# Tuning a minibinder against an Enterobacter DUF1835 protein

The target is a DUF1835 domain-containing protein from Enterobacter hormaechei.

Target sequence: MKKIRHVCQAGTAAERVHALTGGDVLAIADDASVGPLHDIDLPVPRLRAAFWEAVFNGDPDMAGMDWHRELGQIRYQLSILLREGDEIVIWAGHHPTEQLLRRRIHGWLQDISTPVYEVQCSTG

Starting binder: QSLGKIDLKKRSRESQIAAIKRLIKVKPQYKDWTEKDIEELAEKQLEIAKKRGGIFEFSTLDHPN

Predicted structure:
């Protein structure tokens, strides 16, 4: 059975897409509108991990977080889009975070033949 | 926790505000804001997070409900 894979920014955007589709949504964390982007999709994203480590330096609950692991989990989620099959629907509003995620996703999909569609969201 | 959502439960109010302020300060649109303005925004964001069960979603910082 072929599936339509919905993908969008995590958070309120994903809740809205889930409500509209009634199904699973691949919700991508991280905010691509902040911090260095050069290495964001590399297996070892040194610059981006260092950025998040610095942001939470001194926070008692977050300062020991393994940012390489966290970023690796996001990279794994994006790799799901490369799996054989179906159609991909990218949901994005006008907010820079969502538009940069849209561009990031197209970077991942540049060499696949899977049909890709976009839905422009009015509020975010 | 994930980079898109921060669980603020089990943190003091002071710690909750501090975490939110760190995330406000990374966004370019707030670079020229005073500490007072940042504190006020963080307090508003904390109230929104309380309505969401104590989960702060920093990717929606510019999209209040």
């Amino acid at each position: 059975m072929k599936k339509i894979r919905h993908v969008c920014q995590a958070g309120t955007a994903a809740e809205r897409v889930h409500a509209l589709t009634g199904g699973d949504v691949l919700a991508i964390a991280d905010d691509a509108s902040v911090g260095p982007l050069h290495d964001i999709d590399l297996p070892v994203p040194r610059l981006r991990a260092a950025f998040w480590e610095a942001v939470f330096n001194g926070d008692p609950d977050m300062a020991g977080m393994d940012w390489h692991r966290e970023l690796g989990q996001i990279r794994y989620q994006l790799s799901i889009l490369l799996r054989e099959g179906d159609e991909i629907v990218i949901w994005a509003g006008h907010h820079p975070t969502e538009q940069l995620l849209r561009r990031r996703i197209h970077g991942w999909l540049q060499d696949i033949s899977t049909p890709v569609y976009e839905v422009q969201c009015s509020t975010g | 926790q994930s980079l898109g959502k921060i669980d603020l439960k089990k943190r003091s109010r002071e710690s909750q505000i501090a975490a939110i302020k760190r995330l406000i300060k990374v966004k370019p649109q707030y670079k020229d804001w005073t500490e007072k303005d940042i504190e006020e925004l963080a307090e508003k964001q904390l109230e929104i997070a309380k309505k969401r069960g104590g989960i702060f979603e920093f990717s929606t910082l510019d999209h209040p409900n």

All structures and binding effects described here are computed predictions, not laboratory measurements.

## R11K and F58N

What happens when two binder loop residues change together, arginine to lysine and phenylalanine to asparagine?

Prediction: The pair is expected to reduce affinity sharply, and the mutant cannot be placed reliably on the target. In the starting design, our first reference, R11 forms salt bridges with target D59 and D61, while F58 rests against target D31 and W52. Either swap could disturb the interface.

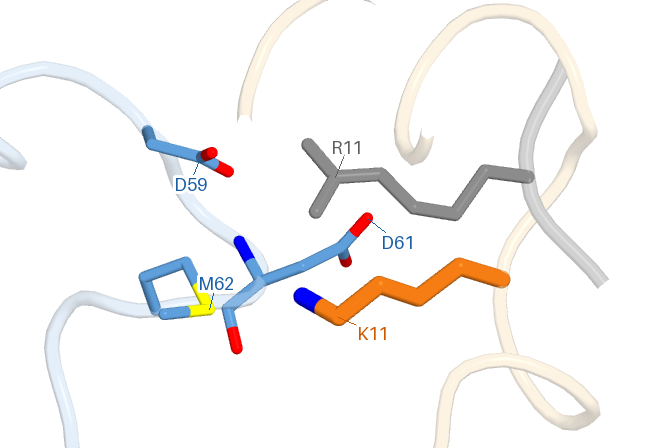
R11K near target D59, D61 and M62, with the old side chain in gray, the new one in orange and target residues in blue. Each close-up shows one of several predicted models, with close polar atoms joined by dashes; a bond that most other predictions lack is treated as absent in the text.

## E57A

How does the binder fare with alanine replacing a glutamate in its second strand?

Prediction: E57A is predicted to be deleterious. Binder E57 lies near target E15, so removing its charge might seem to relieve repulsion. Yet the mutant has no dependable docked position, and the contacts do not explain why.

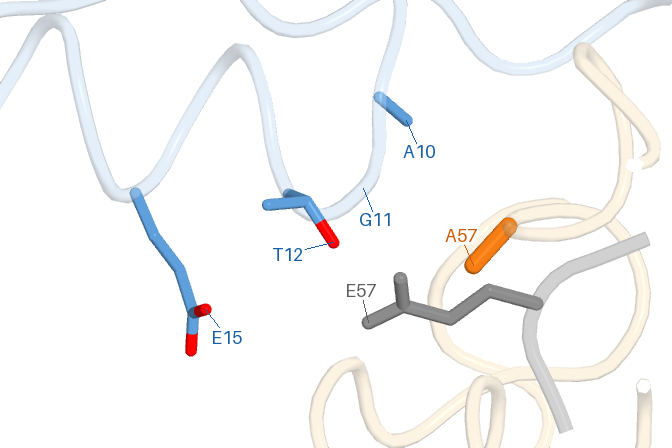
E57A beside target A10, G11, T12 and E15.

## G4I and S15W

What comes of enlarging a loop glycine and a serine in the binder's first helix?

Prediction: Together these swaps are predicted to be very harmful, leaving the binding mode uncertain. Binder G4 only grazes target A29, as S15 does target P60. Bulk may fit poorly at either site, or the loop may need glycine's flexibility.

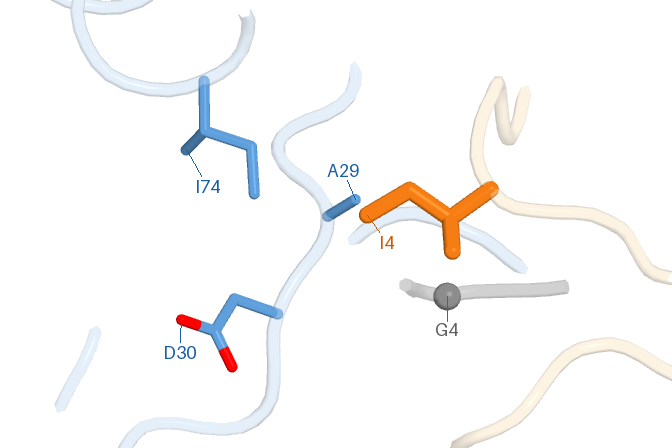
G4I near target A29, D30 and I74, with the mutant overlaid on the reference.

## R11K

What does this loop swap do on its own?

Prediction: It is expected to reduce affinity, and no convincing complex emerges. Lysine keeps the charge, but arginine's broad guanidinium group probably engages target D59 and D61 better. The loss is smaller than with F58N included, suggesting that binder F58 also matters.

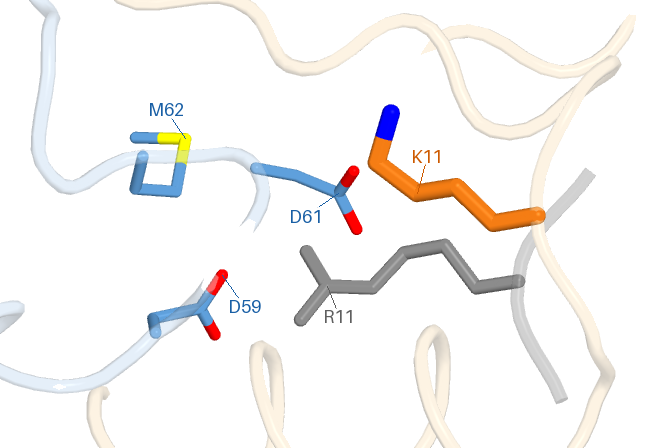
R11K with target D59, D61 and M62.

## L3I and A19V

How do branched side chains fare in the binder's opening loop and first helix?

Prediction: The combination is predicted to be beneficial and becomes the reference. Like the leucine before it, binder I3 nestles against target D30, W52 and W67. Where A19 only brushed target F56, V19 packs against it. Better nonpolar contact may outweigh the loss of binder V26's contact with target F51 and binder S59's hydrogen bond to target A10, though neither swap can be credited alone.

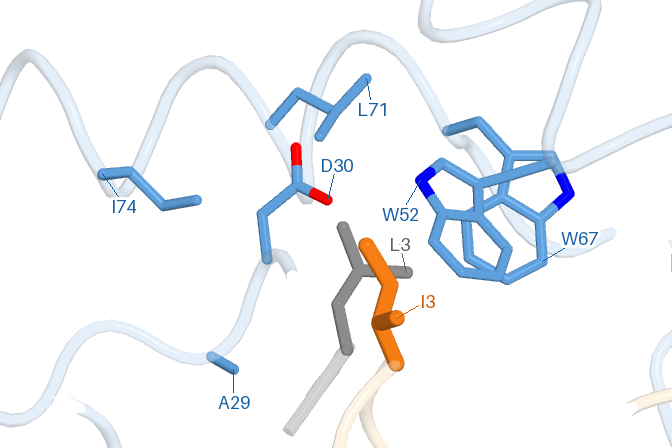
L3I among target D30, W52, W67 and neighbors.

## I3F

What does an aromatic ring do at the same loop position?

Prediction: I3F is predicted to be neutral, so the reference keeps isoleucine. Binder F3 retains the old contacts and also reaches target A29, E70 and L71. The site evidently has room for a ring, but touching more residues does not guarantee a gain.

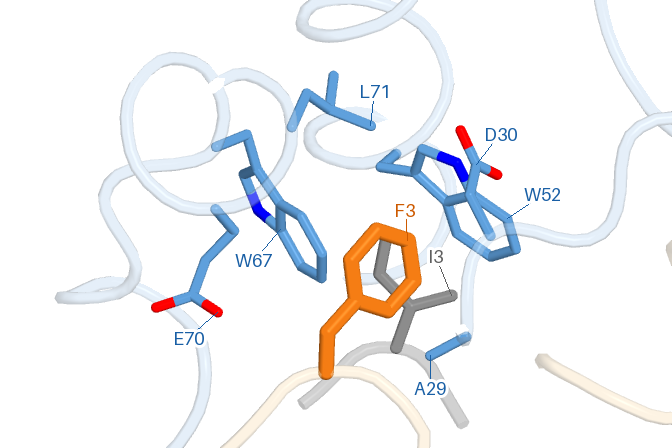
I3F among target A29, D30, W52, W67, E70 and L71.

## R11M and R22L

What if a loop arginine and a first-helix arginine both become hydrophobic?

Prediction: A large drop in affinity is expected, with no reliable placement on the target. Methionine cannot make binder R11's salt bridges, and leucine cannot reproduce R22's hydrogen bonds to the backbone of target V55 and N57. This polar stretch probably needs polar partners.

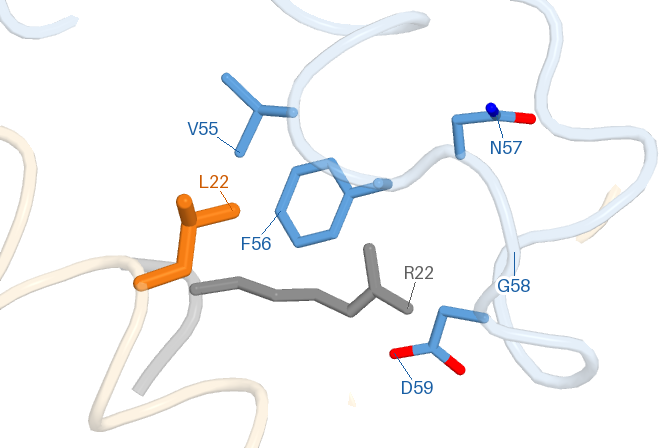
R22L near target V55, F56, N57 and D59, with the mutant superimposed on the reference.

## R11Y and K27T

Can hydroxyl-bearing side chains stand in for two basic loop residues?

Prediction: The pair is predicted to be strongly deleterious, and how it would dock is unclear. The swaps remove the charges pairing binder R11 with target D59 and D61, and binder K27 with target D31. Neutral hydroxyls are probably poor substitutes beside these aspartates.

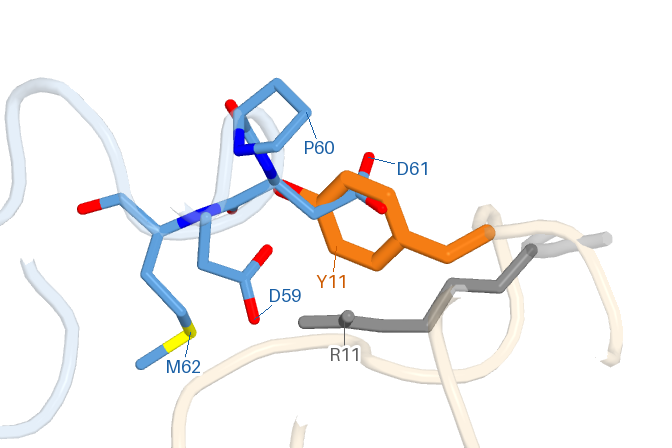
R11Y near target D59, P60, D61 and M62, with the mutant overlaid on the reference.

## I3F and D62R

What happens when the ring at position 3 accompanies a charge reversal in the binder's tail?

Prediction: This mutant is expected to enhance affinity, and both swaps enter the reference. Binder D62 merely skimmed target T97, whereas R62 hydrogen-bonds to target T12 and forms a salt bridge with target E15. Binder F3 fills its site as before and also reaches target I74. Since I3F alone is neutral, the arginine probably drives the gain, perhaps with the ring's help.

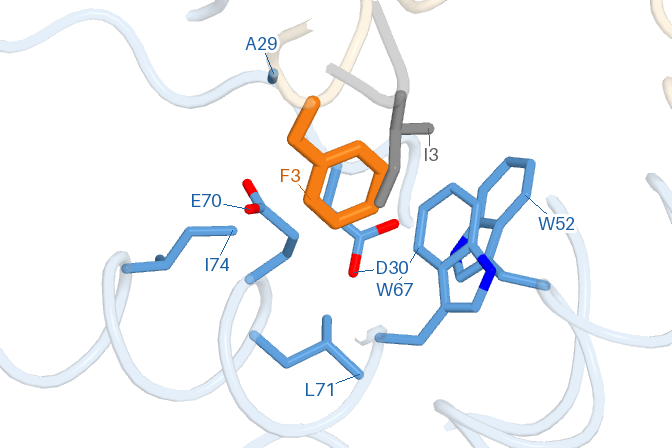
I3F surrounded by target residues including W52, W67, L71 and I74.

## R62K

Is lysine equivalent to arginine in the binder's tail?

Prediction: R62K is predicted to be harmful. Binder K62 loses the salt bridge to target E15, and the hydrogen bond to target T12 fades to a passing contact. Arginine's reach and multiple hydrogen-bond donors seem to matter beyond its charge.

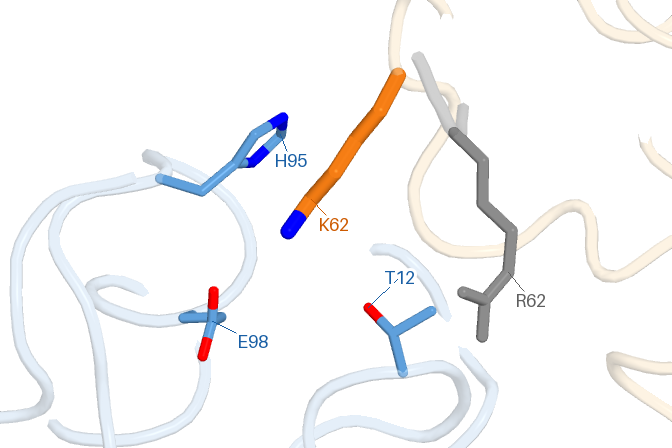
R62K near target T12, H95 and E98, with the reference binder overlaid on the mutant complex.

## Q1R and I6T

What follows from arginine at the binder's N-terminus and threonine in its first strand?

Prediction: Affinity is expected to fall steeply, and the mutant finds no well-defined position. Binder Q1 has only glancing contacts, while I6 lies against target F56 and M62. A smaller, polar threonine would cover that nonpolar patch poorly, although Q1R may share the blame.

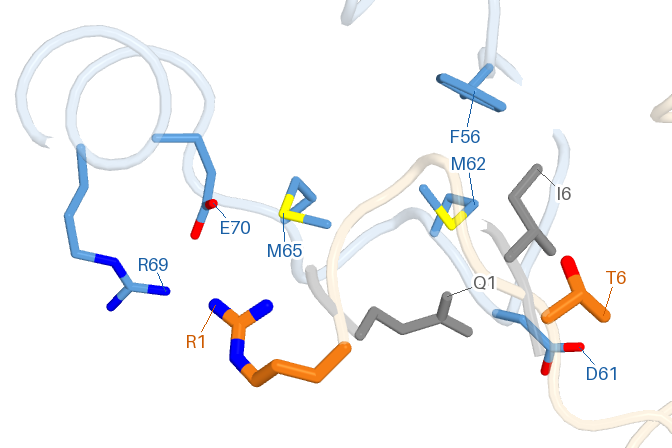
Q1R and I6T near target F56, D61, M62 and M65, with the mutant superimposed on the reference.

## E57D

What does shortening the second-strand glutamate by one carbon do?

Prediction: E57D is predicted to be highly deleterious. Binder D57 gains hydrogen bonds to target T12, but binder F3, F58 and T60 lose contact with target I74, F56 and T97, respectively. The new bonds may come at the price of shifting the binder's fit.

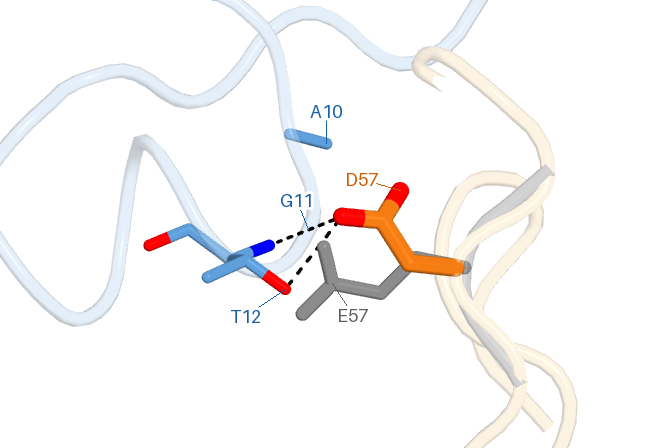
D57 from the E57D swap beside target A10, G11 and T12, with the reference binder overlaid on the mutant complex.

## V26A and F58K

How does the binder respond to trimming a first-helix valine and making a loop phenylalanine basic?

Prediction: These swaps are predicted to be very harmful, with no trustworthy docking. In the reference, binder V26 touches target V55, and F58 leans on target W52 and F56. Burying lysine among those rings would probably be costly, and alanine gives up further packing.

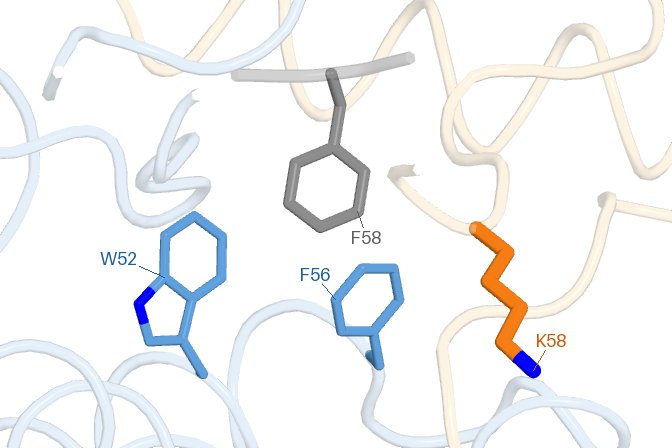
F58K beside target W52 and F56, with the mutant overlaid on the reference.

## L23M and E57K

What about methionine in the first helix with a charge reversal in the second strand?

Prediction: The mutant is expected to reduce affinity greatly. Binder M23 keeps leucine's contact with target F56 and adds W52, while binder K57 forms a salt bridge with target E15. However, binder R62 loses its bonds to target T12 and E15. The lysine may simply displace a better partner.

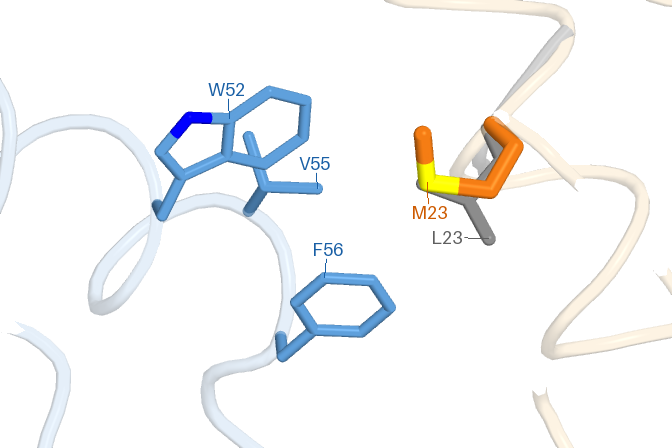
L23M near target W52, V55 and F56.

## R52E and E57I

What if a binder loop arginine turns acidic while the strand glutamate turns hydrophobic?

Prediction: A strongly deleterious effect is predicted. Binder I57 settles against target A10 and G11, but R52's salt bridge to target E15 gives way to a meeting of like charges. That repulsion is a plausible cause, though E57I may contribute.

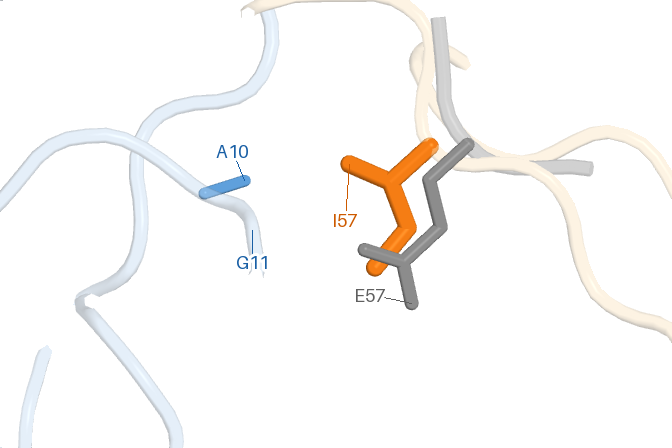
E57I beside target A10 and G11.

## T60F and R62N

How does the binder's tail behave with phenylalanine and asparagine?

Prediction: The pair is predicted to be harmful. Binder T60 rests on target H95 and T97, whereas F60 contacts target Q9 instead. Binder N62 makes no lasting contact, giving up arginine's bonds to target T12 and E15. As with R62K, losing those bonds may explain the decline.

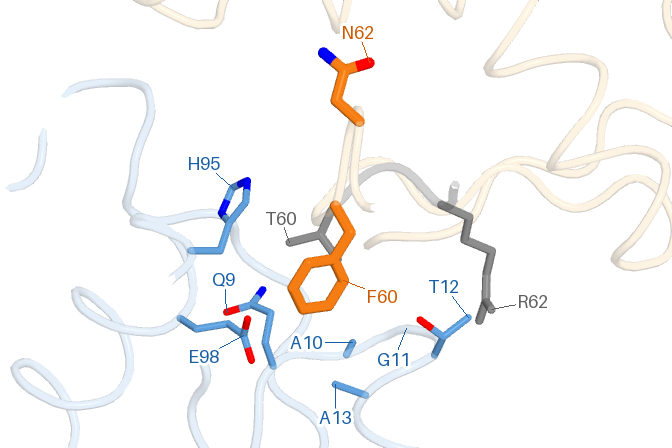
T60F and R62N near target Q9, T12, H95 and E98.

## I6M and E57K

What results from one swap in each of the binder's strands?

Prediction: This combination is expected to reduce affinity severely, and its placement is unresolved. Flexible methionine may fit target F56 and M62 less well than binder I6 does. E57K also appears in the L23M mutant, so I6M cannot be singled out.

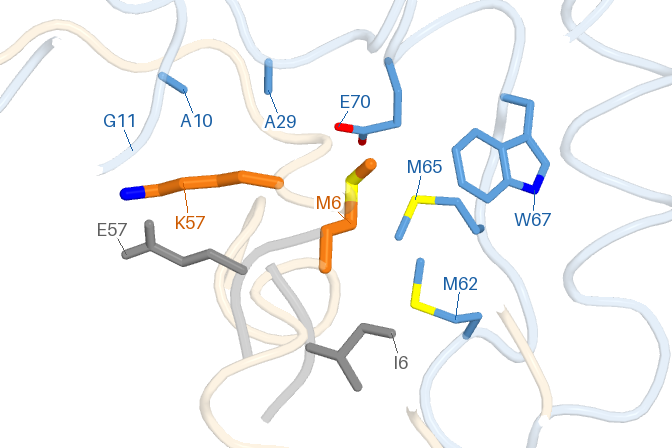
I6M and E57K near target A10, G11, M62 and W67, with the mutant superimposed on the reference.

## L23I

Does moving a side-chain branch in the first helix matter?

Prediction: L23I is predicted to be helpful and joins the reference. Both side chains contact target F56, and binder P28 now meets target S33. Isoleucine may seat the helix slightly differently, but the contacts explain little of the gain.

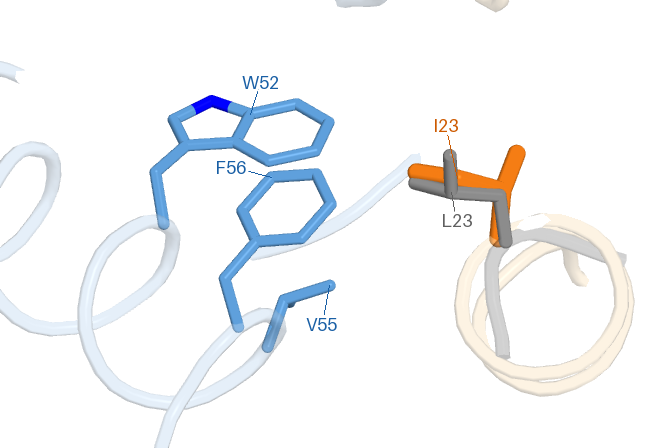
L23I near target W52, V55 and F56.

## K27Y and K36E

What happens when a loop lysine becomes tyrosine and a second-helix lysine becomes glutamate?

Prediction: The swaps are predicted to be deleterious. Binder Y27 still touches target V34 but trades a salt bridge with target D31 for a hydrogen bond. Binder R62 picks up D31, while binder F3, P28 and F58 each lose some packing. Position 36 has no steady target contact in either form, though its charge reversal could act indirectly.

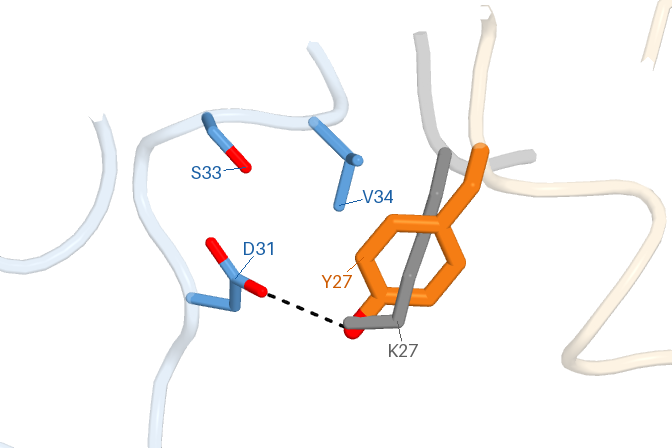
K27Y beside target D31, S33 and V34.

## What the predictions favor

The best design is the L23I mutant, which differs from the start by L3F, A19V, L23I and D62R. It is expected to bind much more strongly, and its interface is modelled with confidence.

Final binder: QSFGKIDLKKRSRESQIAVIKRIIKVKPQYKDWTEKDIEELAEKQLEIAKKRGGIFEFSTLRHPN

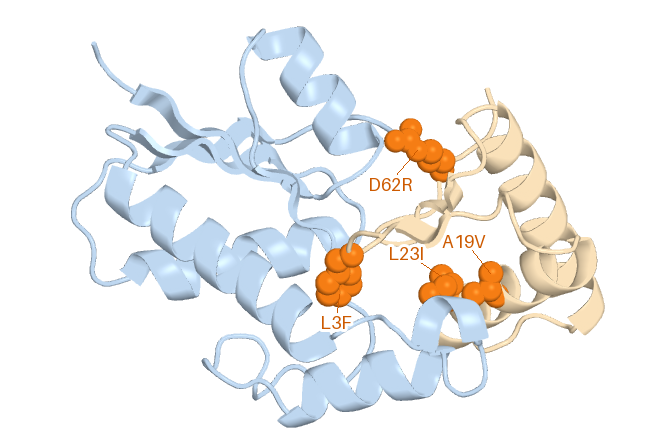
The final complex, with the target in pale blue, the binder in pale orange and side chains that differ from the start as orange spheres.

The predictions favor hydrophobic coverage of target W52, F56 and W67. Binder position 3 accepts isoleucine or phenylalanine, while I6, V19, I23 and F58 gather around target F56. Branched aliphatic side chains suit binder positions 6, 19 and 23, and a ring suits 58.

Around that core, the predictions favor positive charge: binder R11 for target D59 and D61, K27 for target D31, and R52 and R62 for target E15. Binder R22 adds hydrogen bonds to the target backbone. At binder positions 11 and 62, arginine is preferred even to lysine.

The predictions argue against polar residues in the hydrophobic core, removing those positive charges, and enlarging binder G4 and S15 together. They also favor keeping binder E57 despite its like-charged neighbor, since every mutant that replaces it fares worse.